Nanobody replacements against F0F1 ATP synthase subunit epsilon

The target is bacterial F0F1 ATP synthase subunit epsilon: MSDFFDLTIYSPEDIIFNNQAVELNATNSVGDFGILPGHTFFSSNIISCNLTFKSKEGTLKKYKVGPGLISVKSDKVIVVLETAENINI

The starting nanobody, numbered sequentially along its chain, is: EVQLVESGGGLVEAGGSLRLSCVASGLTSRIFLMAWFRQVPGQEREFVSHILWSTGSTYYADSVKGRFTISRDNAKNAMYLQMNELKPDDTAVYYCAARTGPGVYSTSPGFYDFWGQGTQVTVSS

The predicted pose of the binder on its target:
């Protein structure tokens, strides 16, 4: 069914990403975690870390982020970050 | 539900290698993720590596990257950890862990539903 999830990433200044993705990785206070498509429910804090995600086209994106929150409801993933800086490569 | 049994631990000289095995039984068709953790007495369990059961995708802690290799054999319901270039700091009890809920994975011990009893790895200098 779900080869992708819908990913929206907000910063105070902009919508950094709003499209489908196949994977997201970040860090919370107890360790690293990752999101895959799979109709699940998950909520967590995000600490300052390198956040990465891969679009449905396979493009890897990397950001140095400050604290935030992530909410996963079924195949919809919303990330809200206090700061985010693109650090491609 | 799911039972996990580790084997392959032992005493090895620094620079040597060991291969750990974890065999799963019970409701194994529900396994989404399997992992290795390790623990030194008096410390919290430390993430070592995990593998997504359906895809074979792997992830490693920085401290073991390049030296340890996680793998699986779906036909045997088994996971392996090949540990090369072992160091005294790798001395610990190694635990096999599994999670059955899809869609999210984590390096946190609290994210895993089932645990083995552990196997001791001791690396002498």
């Amino acid at each position: 069914m779900s080869d992708f999830f819908d990913l929206t990433i907000y910063s105070p200044e902009d919508i950094i990403f709003n499209n489908q993705a196949v994977e997201l990785n970040a860090t919370n206070s107890v360790g690293d975690f990752g999101i895959l498509p799979g109709h699940t429910f998950f909520s967590s804090n995000i600490i300052s870390c390198n956040l990465t995600f891969k679009s449905k086209e396979g493009t890897l994106k990397k950001y140095k982020v400050g604290p935030g929150l992530i909410s996963v409801k079924s195949d919809k993933v919303i990330v809200v970050l206090e700061t985010a800086e693109n650090i491609n490569i | 539900e799911v039972q996990l049994v580790e084997s392959g631990g032992g005493l090895v000289e620094a620079g040597g290698s060991l291969r750990l095995s974890c065999v799963a039984s019970g409701l194994t068709s529900r396994i989404f993720l399997m992992a290795w953790f390790r623990q030194v007495p008096g410390q919290e369990r430390e993430f070592v590596s995990h593998i997504l059961w359906s895809t074979g995708s792997t992830y490693y802690a920085d401290s073991v990257k390049g030296r340890f290799t996680i793998s699986r054999d779906n036909a045997k319901n088994a996971m392996y950890l090949q540990m090369n270039e072992l160091k005294p700091d790798d001395t610990a009890v190694y635990y096999c862990a599994a999670r059955t809920g899809p869609g999210v994975y984590s390096t946190s011990p609290g994210f895993y539903d089932f645990w083995g009893q552990g196997t001791q790895v001791t690396v002498s200098s």

All structures and outcomes here are computed predictions, and none has been confirmed by experiment.

1. What does T107K, in the nanobody's CDR3 loop, do to the starting design? Predicted binding is reduced. T107 rests against target D32 and hydrogen-bonds to its backbone, whereas the lysine candidate has no reliable placement on the target. A long, flexible lysine probably cannot reproduce threonine's close fit, even beside an acidic residue. The starting design remains the parent sequence.

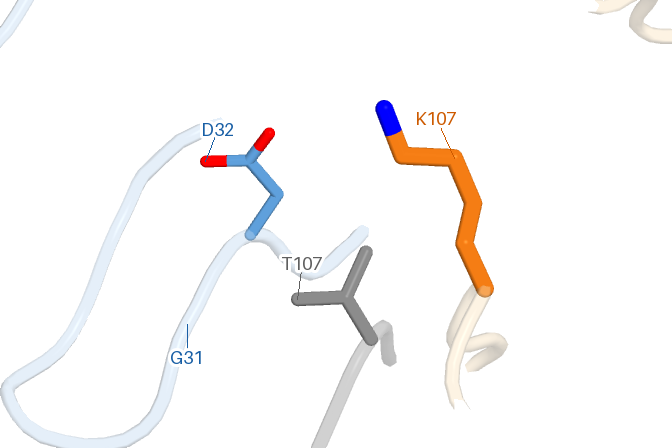
T107K beside target G31 and D32, with the old side chain gray, the new one orange and target residues blue. Here and below, any dashes link polar atoms that lie close in one sampled model; only those that persist from model to model count as bonds in the text.

2. How does the CDR3 pair G103V/S108L fare? It ranks lower than the parent sequence. G103 makes a backbone hydrogen bond with target L36, and S108 only grazes target V30. The candidate's binding mode is uncertain. Valine may crowd the close backbone approach that glycine permits, but neither replacement is tested alone.

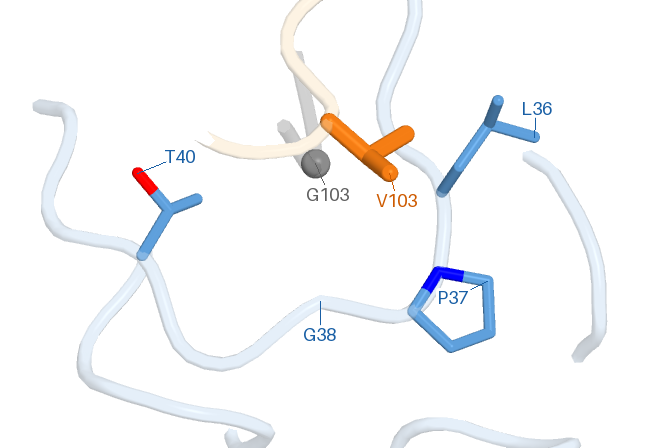
G103V overlaid on the parent's pose, near target L36, P37, G38 and T40.

3. What happens with V104N in CDR3? The candidate is a poorer predicted binder. V104 lies against target I35 and F42, both hydrophobic. Asparagine is similar in size but polar, so it probably suits this patch less well, although no dependable complex is available to show its contacts.

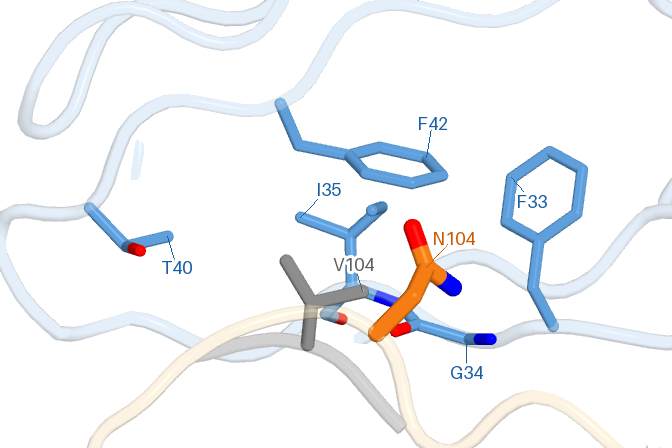
V104N overlaid on the parent's pose, near target I35, T40 and F42.

4. Does F111Q, further along CDR3, change the ranking? Yes, it ranks lower. The ring of F111 meets the ring of target F42, while the glutamine candidate cannot be placed with confidence. The likely cost is exchanging an aromatic contact for a polar amide.

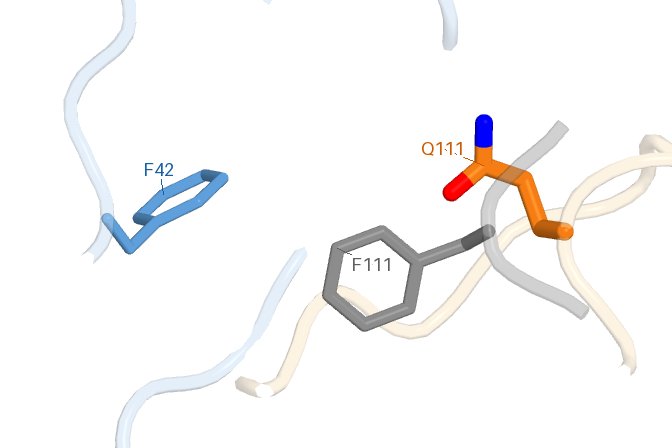
F111Q beside target F42.

5. What is the effect of Y105M in the middle of CDR3? This candidate is expected to be a weaker binder. Y105 hydrogen-bonds to target E23 and N25, pairs its backbone with target G34, and leans on G34 and L36. Methionine's contacts are unresolved, but it offers neither a hydroxyl nor a flat ring, which plausibly explains the loss.

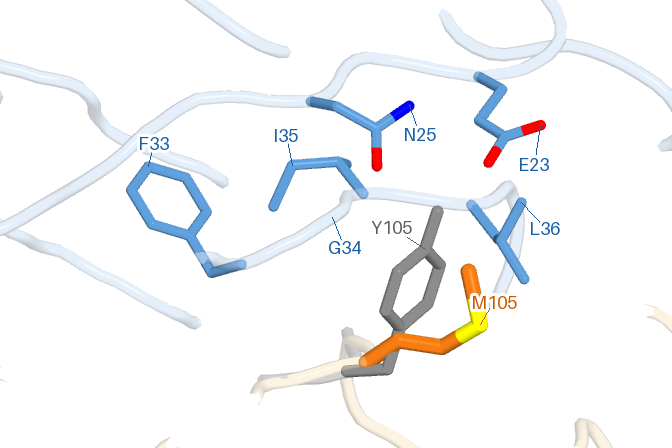
Y105M overlaid on the parent's pose, near target E23, N25, G34 and L36.

6. How do the neighbouring replacements G103M/V104G compare with the parent sequence? Predicted binding is reduced, and no trustworthy pose emerges. Methionine adds bulk where the loop's backbone meets target L36, while glycine removes the side chain that covered target I35 and F42. Either change could be responsible.

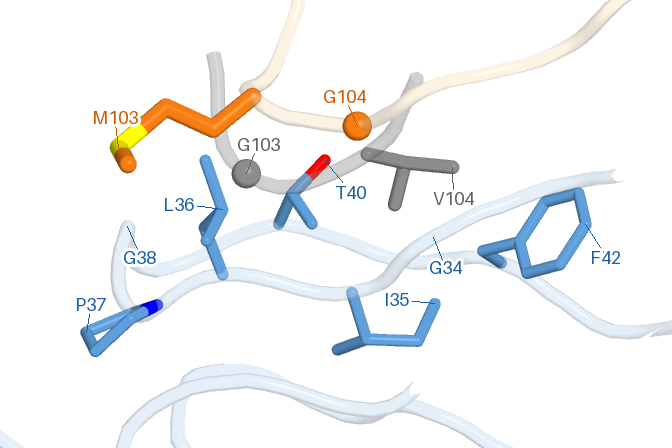
G103M/V104G overlaid on the parent's pose, near target I35, L36 and F42.

7. Where does S106K/T107Y rank? It ranks lower. In the parent sequence, both small CDR3 residues hydrogen-bond to the backbone of target D32, and S106 also touches target F33. Larger side chains may hold the loop away from this strand, though the candidate's placement is too uncertain to tell.

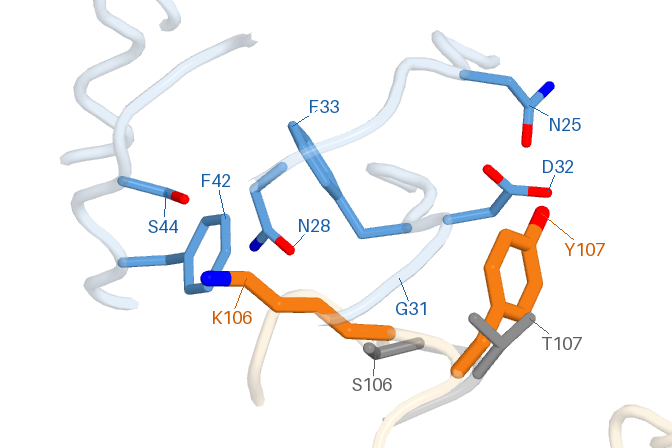
S106K/T107Y overlaid on the parent's pose, near target G31, D32 and F33.

8. What follows from Y105N, which puts a small polar side chain in CDR3? The result is a poorer predicted binder with no settled pose. Asparagine can form hydrogen bonds, but it is probably too short to reach target E23 and N25 while covering target L36. Together with Y105M, this suggests that the site favors tyrosine's combination of ring and polar tip.

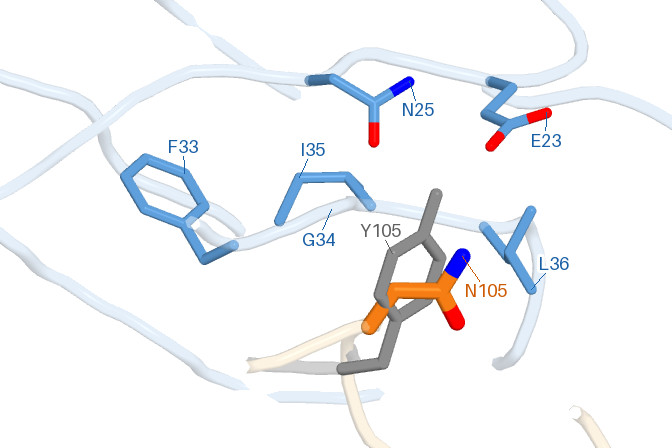
Y105N overlaid on the parent's pose, near target E23, N25 and L36.

9. What if a CDR2 replacement accompanies it, in Y59H/Y105N? Predicted binding is reduced relative to the parent sequence. Y59 hydrogen-bonds to target D32, and whether the shorter histidine could do so is unclear without a reliable structure. Since Y105N ranks lower by itself, this says little about Y59H.

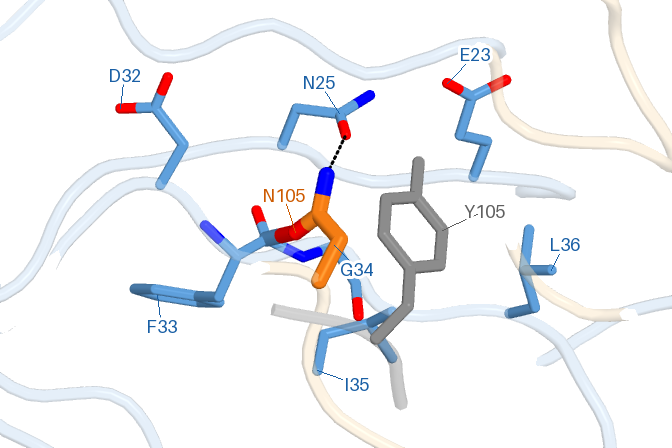
Y105N with target E23, N25, D32 and L36.

10. How does V104I/S108W, both in CDR3, affect the design? Predicted binding is greatly improved. I104 keeps valine's contacts with target I35 and F42 and also reaches target T40. W108 lies against target V30, which serine only brushed. Both replacements add nonpolar surface and probably fill the interface more fully, although their shares cannot be separated here. This candidate becomes the parent sequence.

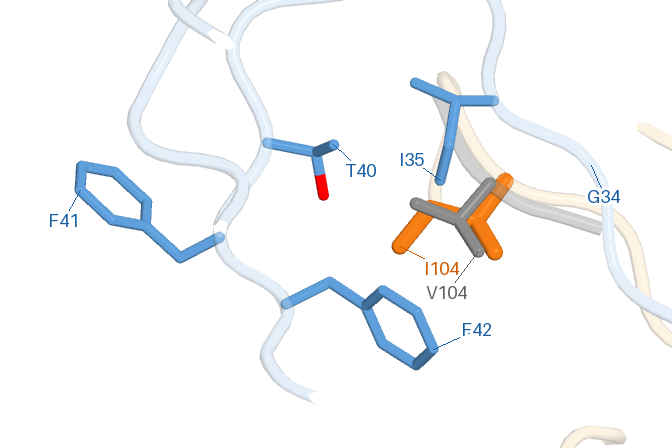
V104I with target I35, T40 and F42.

11. What does S106A do in this new background? The candidate ranks far higher. Alanine gives up serine's hydrogen bond to the backbone of target D32 but stays against target F33. Elsewhere, W108 gains contacts with target N28 and G31, the backbone of P102 regains the hydrogen bond to target T40 that it had in the starting design, and I104 loses touch with target I35. A small nonpolar residue may suit the neighbouring aromatic ring and let the loop settle more favorably. S106A joins V104I/S108W in the parent sequence.

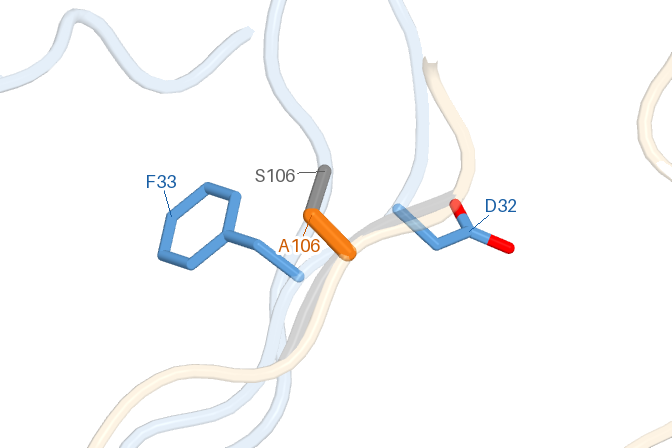
S106A with target D32 and F33.

12. What happens when W108S restores the original serine? The candidate is expected to be a much weaker binder. W108 spreads across target N28, V30, G31, F33 and F42, and with serine there the complex is no longer modelled confidently. This single replacement shows that tryptophan matters in the current background, probably because its broad rings cover a surface that serine cannot span.

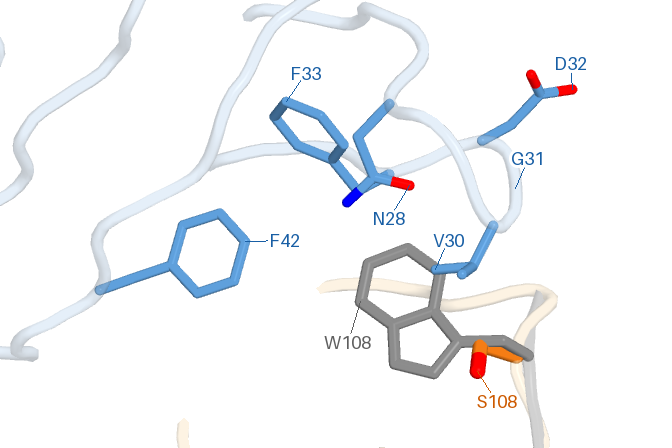
W108S overlaid on the parent's pose, near target N28, V30, G31, F33 and F42.

13. How does L52F/Y105Q, spanning CDR2 and CDR3, perform? It ranks far lower, and its position on the target is uncertain. Binder L52 and Y105 both contact target L36 in the parent sequence. Losing tyrosine's ring and its hydrogen bonds to target E23 and N25 would fit the earlier results at position 105, while the effect of the bulkier F52 remains unknown.

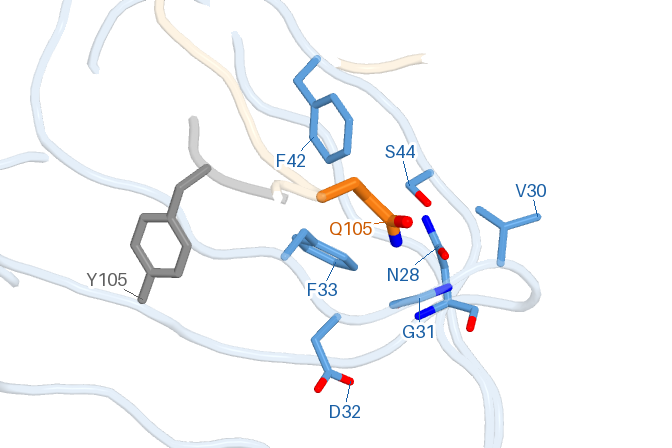
Y105Q overlaid on the parent's pose, with target N28, V30, D32, F33 and F42.

14. What comes of A106M/W108H in CDR3? Predicted binding is sharply reduced. M106 keeps the contact with target F33 and extends to target F42, but H108 retains only V30 from the target patch that tryptophan covered. Y105 also stops packing against target E23. The smaller, more polar histidine is a likely cause, though methionine may displace the loop as well.

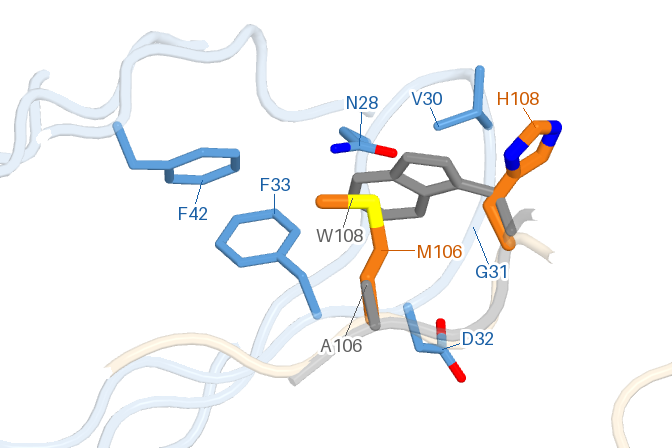
A106M/W108H with target N28, V30, F33 and F42.

15. How does G103Y/W108N compare with the parent sequence? It is a far poorer predicted binder, without a credible bound arrangement. Tyrosine puts a large ring where glycine pairs with the backbone of target L36, and asparagine has little of the surface that tryptophan lays over target V30, F33 and F42. Both may contribute.

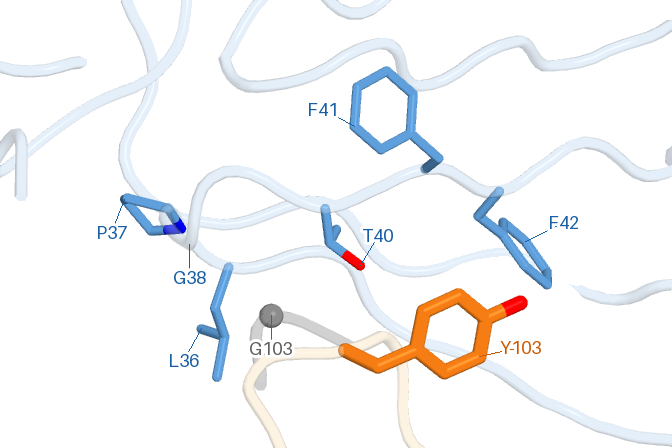
G103Y overlaid on the parent's pose, near target L36, P37, G38 and T40.

16. What is the outcome of I104W/Y105N? The candidate ranks much lower, and its contacts cannot be assigned reliably. I104 fits against target T40 and F42, where tryptophan may be too large. However, Y105N removes the tyrosine that bonds to target E23 and N25 and already reduces predicted binding alone, so the part played by I104W is unclear.

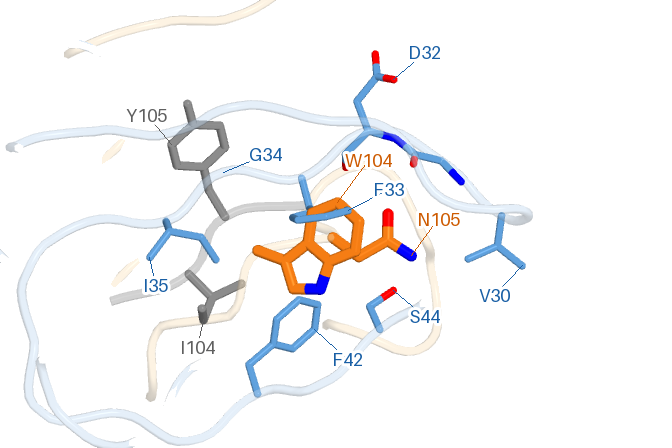
I104W/Y105N overlaid on the parent's pose, with target F33, G34, I35 and F42.

The best design overall carries V104I/S106A/S108W, ranks far higher than the start and has a confidently predicted interface. Its sequence is: EVQLVESGGGLVEAGGSLRLSCVASGLTSRIFLMAWFRQVPGQEREFVSHILWSTGSTYYADSVKGRFTISRDNAKNAMYLQMNELKPDDTAVYYCAARTGPGIYATWPGFYDFWGQGTQVTVSS

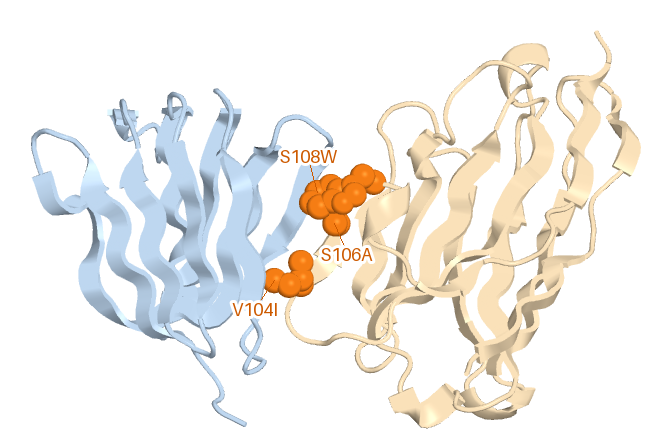
The whole final complex, with the target pale blue, the binder pale orange and the side chains changed by V104I/S106A/S108W as orange spheres.

Against this target, the predictions favor a CDR3 that runs along the stretch from target D32 to L36. Binder G103, Y105 and T107 pair their backbones with target L36, G34 and D32 respectively, and the backbone of P102 bonds to target T40. From CDR2, L52 rests on target L36 and Y59 bonds to target D32.

The favored side chains are tyrosine at 105 to reach target E23 and N25, a compact threonine at 107, and a nonpolar group around target V30, F33 and F42. That group comprises a branched aliphatic residue at 104, a small alanine at 106 and a broad tryptophan at 108. Phenylalanine is also preferred to glutamine at 111, though that comparison comes from the starting design.

The predictions argue against replacing Y105, shrinking W108, placing asparagine at 104 or putting a long side chain at 107. They also favor keeping glycine at 103, with the caution that larger residues there appear only alongside other replacements.